The target was a bacterial ribosomal subunit interface protein, with this sequence: MQVQINTDKNIKGGVPLSNHVQALLETRLHRYRDRLTRIEAHLSDENGHKSGSGGDDKRCVMEARPRGLHPLAVTHVAGNLDQALTGACEKLERLLESTLSQLDDPRGKPLENFD

The starting design was a minibinder of 63 residues: NFNKPSKKERKIIEKELEFLKKEKLKFLEYLAKYAGKVKDENFYKSFDKTTDMIDFLEALLAQ

Everything here, from structures to effects on binding, was inferred by computation rather than observed in an experiment.

The site was a face of the target's strands, where H42, V61, L72, A73 and V74 lay alongside the charged R38, E40, R59, E63 and R65, with H70 and P71 in an adjoining loop. The binder laid two helices over it. Helix 1 brought L25, L28, L31 and A32 to the nonpolar surface and K24 to the target's E40 and E63. Helix 2 met the loop with E41, Y44 and F47, while its D48 and D55 paired with the target's R65 and R38.

## Variant 1

If E29D, L31Y and E41R were introduced into the binder, the prediction ran, binding would weaken sharply. The variant could not be placed on the target with confidence. Before, L31 had rested on the target's P71, L72 and A73, E41 had hydrogen bonded to its H70, and E29 had only grazed it. A bulky tyrosine may have crowded that surface, but any of the changes could have contributed.

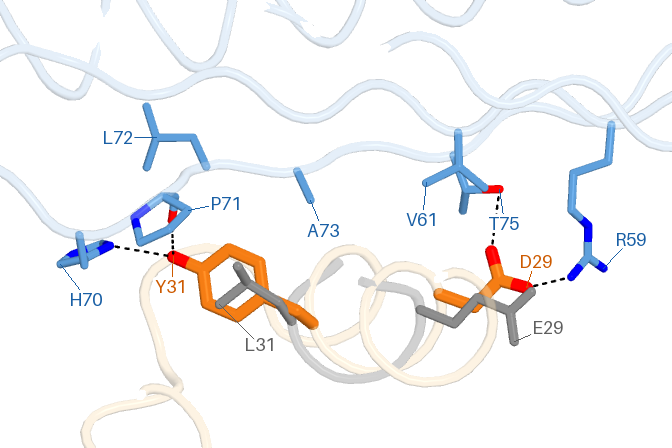
L31Y and E29D near target R59, V61 and H70 to A73, with old side chains gray, new ones orange and target residues blue. Dashes in these pictures mark polar contacts in a single prediction; some don't hold up in repeat predictions, and the text doesn't count them.

## Variant 2

Following E41R, Y44V and E58N, predicted binding was reduced. R41 gave up the hydrogen bond to the target's H70, and V44 lost the tyrosine's packing against H70 and P71. Position 58 only brushed the target's Q4 either way, so the likely cost was helix 2 letting go of the loop.

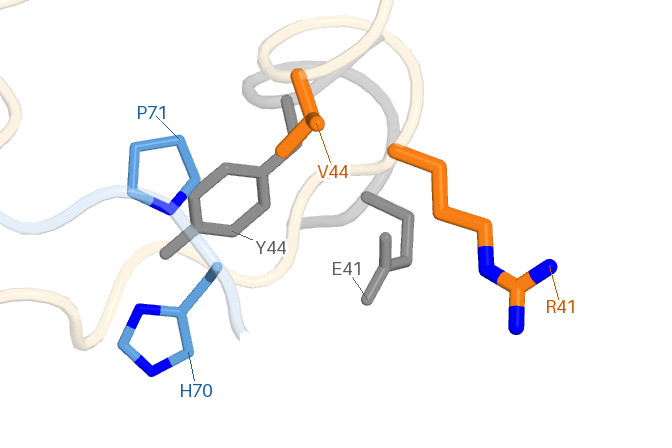
Y44V and E41R beside target H70 and P71.

## Variant 3

Modelled binding for the variant with K24S and Y44A seemed far weaker than for the best design so far, still the starting one. No reliable complex emerged. Serine could not replace the lysine's salt bridges to the target's E40 and E63, nor alanine the ring against its loop, so each helix had probably lost an anchor.

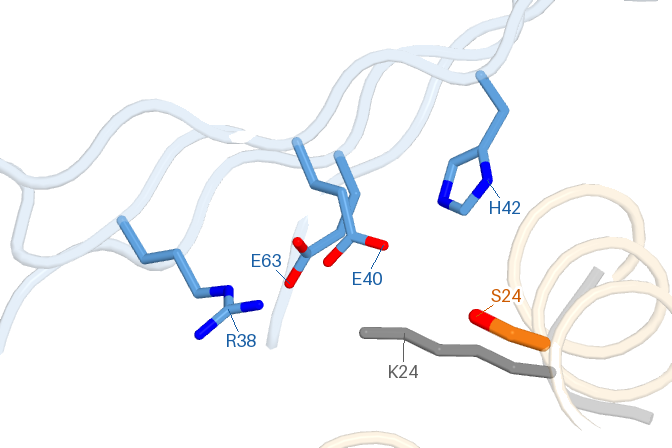
K24S among target R38, E40, H42 and E63.

## Variant 4

The computed change in binding for K24E, L28Q and A32Y was a large decrease, and the binder's position was again uncertain. An acid now stood where lysine had paired with the target's acids. A polar amide replaced the leucine lying on the target's H42, V61 and E63, and a large ring replaced the methyl against its A73 and V74. Each was a plausible mismatch.

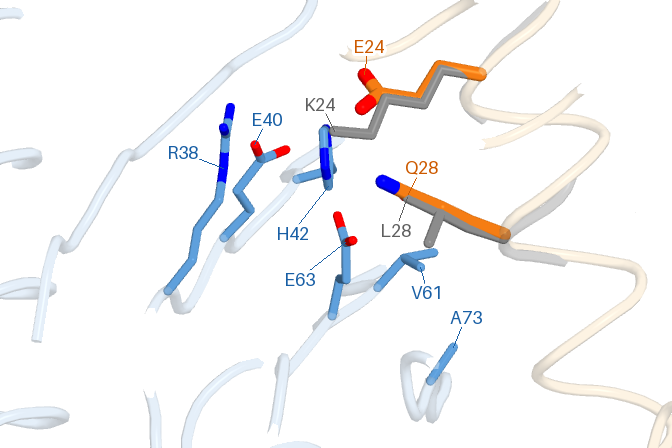
L28Q and K24E, laid onto the earlier design's pose, near target E40, H42, V61 and E63.

## Variant 5

Owing to L31I, K45A and S46A, the complex was predicted to strengthen, and this became the best design so far. I31 kept the leucine's contacts with the target's P71, L72 and A73, and the binder's L28 now reached A73 too. Positions 45 and 46 had no lasting contact before or after, though alanine may have steadied helix 2. The credit could not be divided, and all three changes were carried forward.

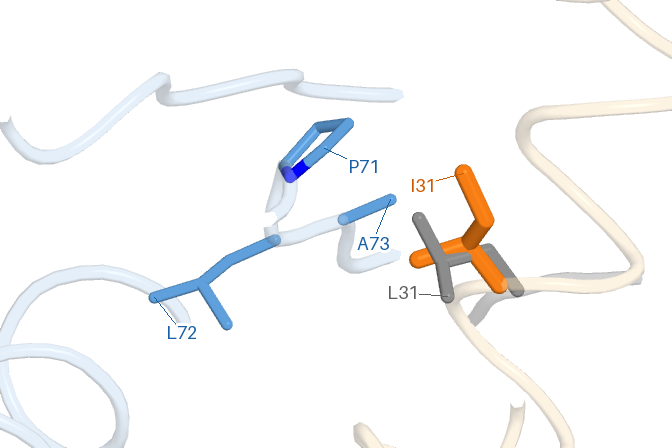
L31I against target P71, L72 and A73.

## Variant 6

With K24I, E41D and D55K, binding was expected to weaken greatly. I24 lost the salt bridges and merely skimmed the target's H42, while the shorter D41 no longer hydrogen bonded to its H70. K55 set a positive charge beside the target's R38, where aspartate had paired with it. The binder's K21 also lost a hydrogen bond to the target's N6. Matching charges appeared to matter here.

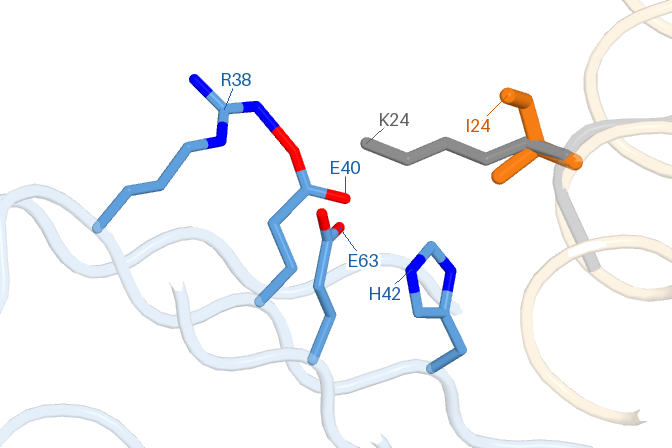
K24I near target R38, E40, H42 and E63.

## Variant 7

After K24I, L28V and E29Q, computed binding fell steeply. The salt bridges from position 24 were gone again, as was K21's hydrogen bond. Neutral Q29 gave up the salt bridge that E29 made with the target's R59 in the best design so far. V28 still met the target's V61 and E63 but fell short of H42 and A73. Helix 1 had shed both charge pairing and packing, which likely explained the drop.

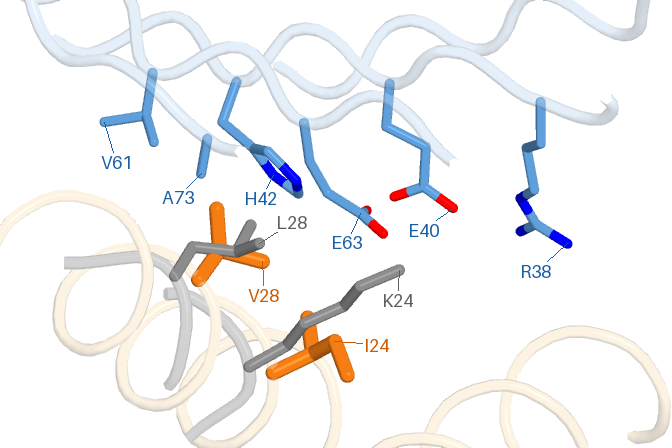
L28V and K24I facing target E40, H42, V61, E63 and A73.

## Variant 8

For K21L, I31V and F47Y, predicted binding strength came out far below the best design so far. L21 stayed against the target's N6 without the hydrogen bond, and the smaller V31 lost the target's P71. Y47 gained a hydrogen bond to the target's E63 but stopped packing on R65. A hydroxyl must shed water to enter an interface, so its new bond may have been worth little.

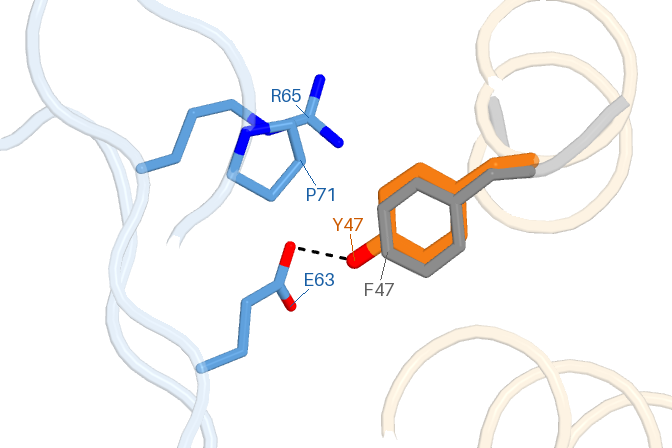
F47Y beside target E63, R65 and P71.

## Variant 9

For E41I, D55G and E58R, the prediction was a decrease in binding. I41 and G55 left the target's H70 and R38 without their former partners, and glycine may also have loosened the helix. R58 formed hydrogen bonds to the target's Q4 and N6, but came near the like-charged R38, and K21 lost its own bond to N6. The new bonds apparently did not cover the losses.

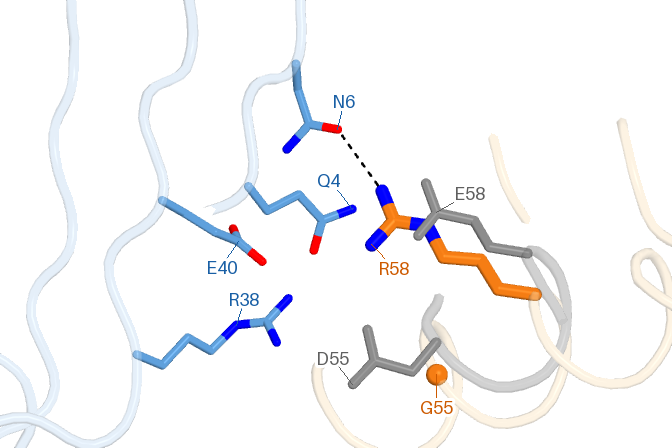
E58R and D55G near target Q4, N6, R38 and E40.

## Variant 10

As a result of L25V and F47L, the modelled complex strengthened, and both changes were kept in a new best design so far. V25 retained the target's H42 but left V61, and L47 retained P71 but left E63 and R65. The binder's L28 also slipped off H42, and its I31 off P71. Contacts were only lost, so they did not explain the gain. Smaller side chains may simply have let the helices sit more comfortably.

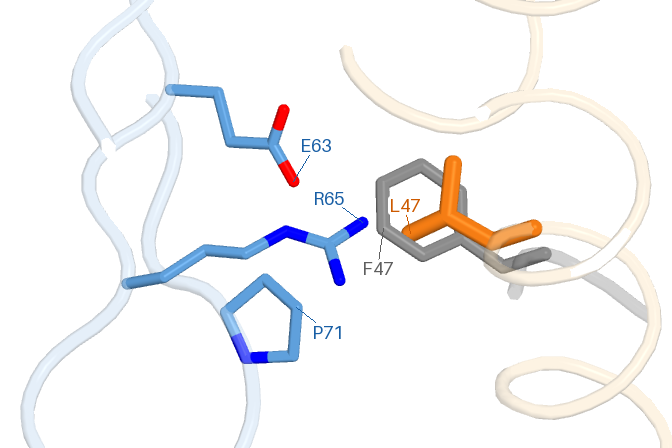
F47L next to target E63, R65 and P71.

## Variant 11

If the binder took V25S, A32F and L47Y, binding was predicted to weaken severely. S25 lost the target's H42, while F32 extended to its T75 and Y47 hydrogen bonded to its E63. The binder's L28 and I31 regained H42 and P71, but L28 left A73, and K24 lost its salt bridge to E63. The larger rings may have pushed the binder out of its earlier fit.

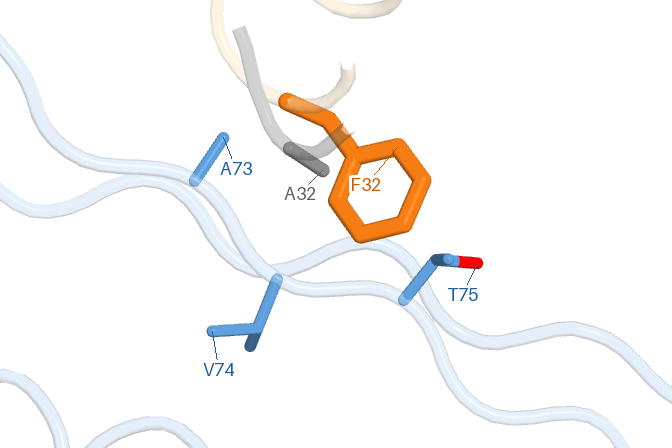
A32F against target A73, V74 and T75.

## Variant 12

Following K21L and M53R, predicted binding was essentially unaltered, and neither change was kept. L21 still lay against the target's N6, and position 53 stayed clear of the interface. The hydrogen bond from K21 therefore looked dispensable, which suggested that the drop in variant 8 owed more to I31V or F47Y.

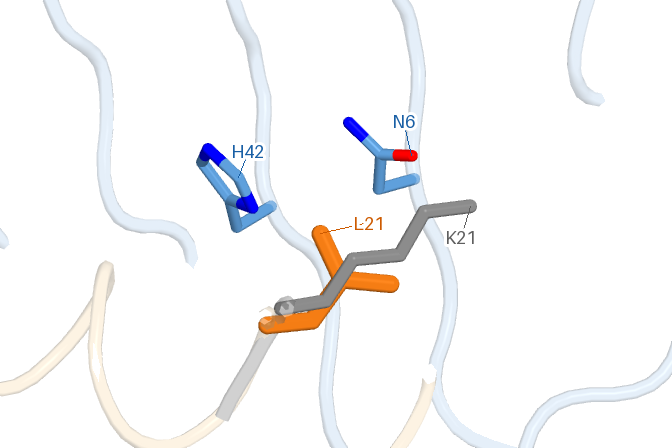
K21L near target N6 and H42.

## Variant 13

The variant with E41L and Y44V seemed, in the prediction, to bind more weakly than the best design so far. L41 lost the target's H70, and V44 held only P71. The binder shifted, its G36 making a backbone hydrogen bond to the target's A73 and its K37 meeting H70. Its A32 traded A73 for T75, and I31 left L72. These substitutes seemed a poor exchange for the original hold on the loop.

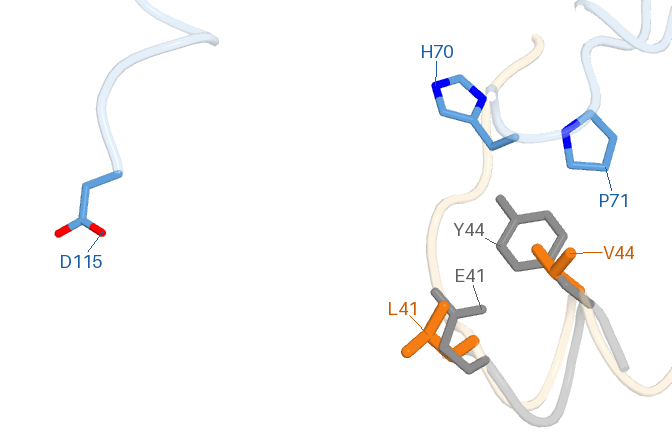
Y44V and E41L with target H70, P71 and D115.

## Variant 14

The expected effect of K21N, L28N and E29D was a large decrease in binding, with no trustworthy placement of the binder. K21 had contacted the target's N6, and E29 its R59. L28 had lain across its V61, E63 and A73, and a short, polar asparagine there was a natural suspect, echoing the glutamine of variant 4.

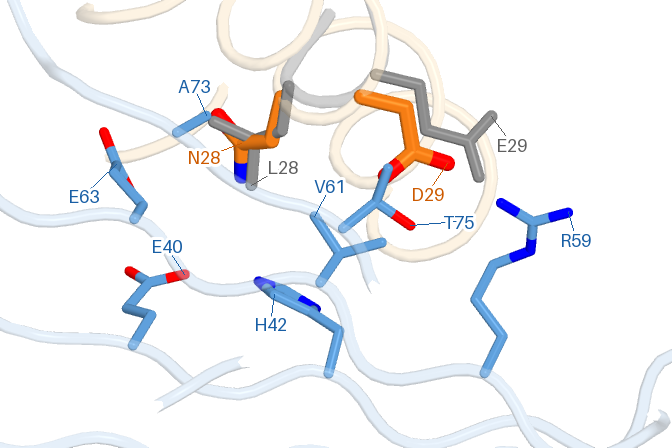
L28N and E29D, laid onto the earlier design's pose, near target R59, V61, E63 and A73.

## Variant 15

With E29D, K49R and E58R, the complex was predicted to hold about as before, and the changes were not kept. D29 preserved the salt bridge to the target's R59, and position 49 stayed out of contact. R58 hydrogen bonded to the target's Q4, N6 and I5 backbone. The binder's K24 and L28 picked up H42, while K21 lost its bond to N6. These exchanges brought no net benefit, but E29D now looked an unlikely cause of the drops in variants 1 and 14.

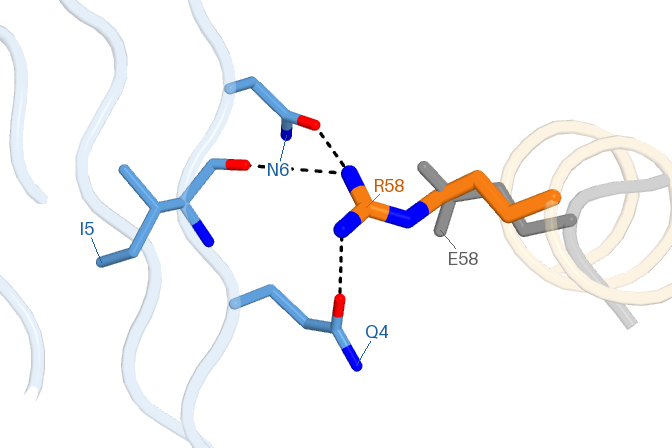
E58R beside target Q4, I5 and N6.

## Variant 16

Once A32T, E41L and D55T were introduced, binding was expected to weaken. T32 kept the target's V74 but lost A73, and L41 and T55 only grazed its H70 and R38. The binder's E29 gained packing and a hydrogen bond at the target's T75, which apparently did not make up for removing the acids from helix 2.

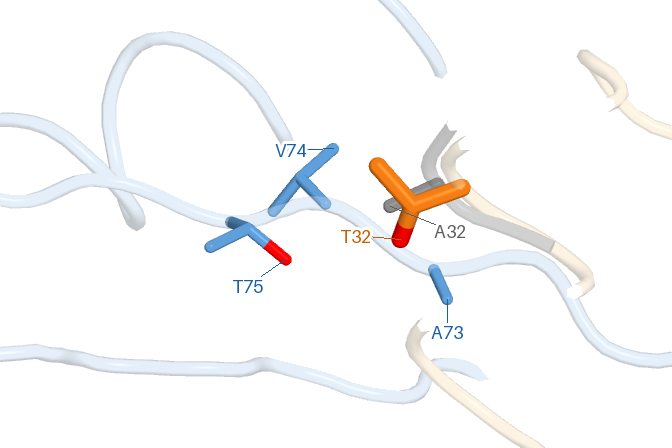
A32T near target A73, V74 and T75.

## Variant 17

Following I31F and E41R, modelled binding was greatly reduced. F31 moved off the target's L72 and A73 and onto P71. R41 left H70 and brushed the target's terminal F114 and D115, while the binder's K39 met its E112. The loss exceeded that of variant 2, which also carried E41R, hinting that a ring fitted poorly at position 31.

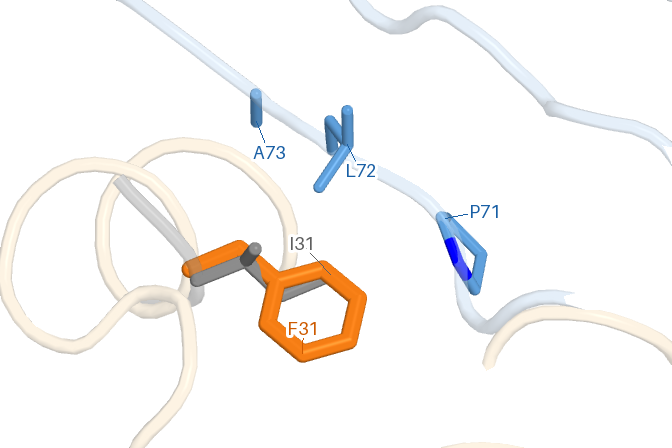
I31F beside target P71, L72 and A73.

## Variant 18

Predicted binding strength with E18Q, K39L and L47E seemed level with the best design so far, so these changes were not kept. Position 18 still only skimmed the target's K9, and position 39, in the binder's loop, made no lasting contact. E47 traded packing on the target's P71 for a salt bridge to R65, but sat near the like-charged E63. The binder's I31 took up P71, and its T51 met R38. Gains and losses may have cancelled.

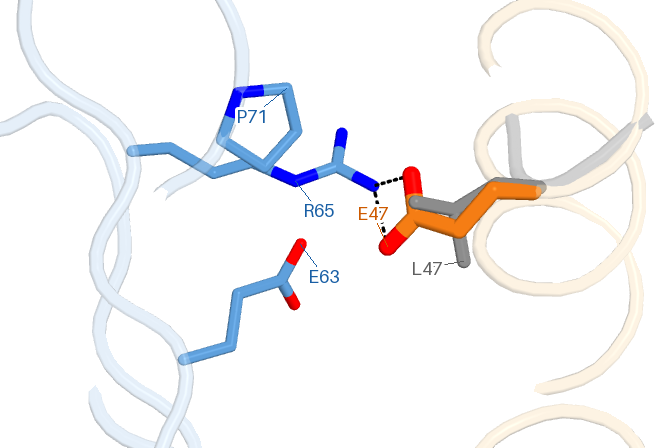
L47E among target E63, R65 and P71.

## What the target wanted

The best design overall was variant 10, which carried L25V, L31I, K45A, S46A and F47L and was predicted to bind far better than the start: NFNKPSKKERKIIEKELEFLKKEKVKFLEYIAKYAGKVKDENFYAALDKTTDMIDFLEALLAQ

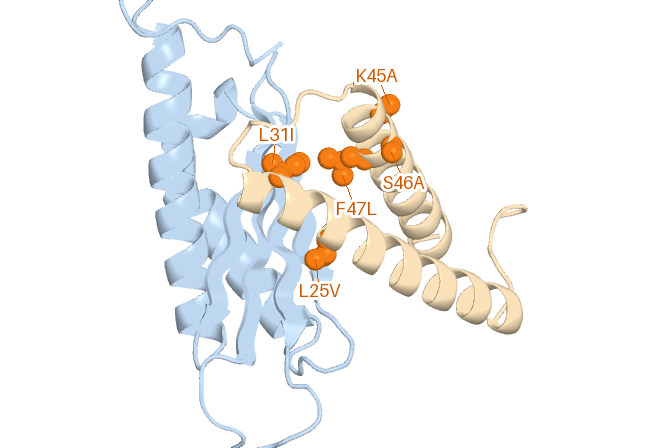
The final complex, with the target pale blue, the binder pale orange and side chains that differ from the start as orange spheres.

No change was tested alone, so these lessons rested on patterns across variants. On helix 1, the predictions favored modest nonpolar side chains: V25 on the target's H42, L28 across its V61, E63 and A73, I31 on L72 and A73, and a small A32 on A73 and V74. Around that packing they favored lysine at 24, bridging the target's E40 and E63 despite the nearby R38 and R65. Either acid at 29 could serve the target's R59.

On helix 2, they favored E41 and Y44 holding the target's H70 and P71, and D55 pairing with its R38. Leucine suited position 47, though glutamate was tolerated. The binder's D48 and T51 also bonded to the target's R65, but were never varied.

The predictions argued against replacing K24, E41, Y44 or D55, against a shorter or polar side chain at 28, against rings at 31 and 32, and against tyrosine at 47. Extra hydrogen bonds at the edge of the site brought no predicted gain. What the predictions favored was compact nonpolar packing, flanked by matched charges and a hold on the target's loop.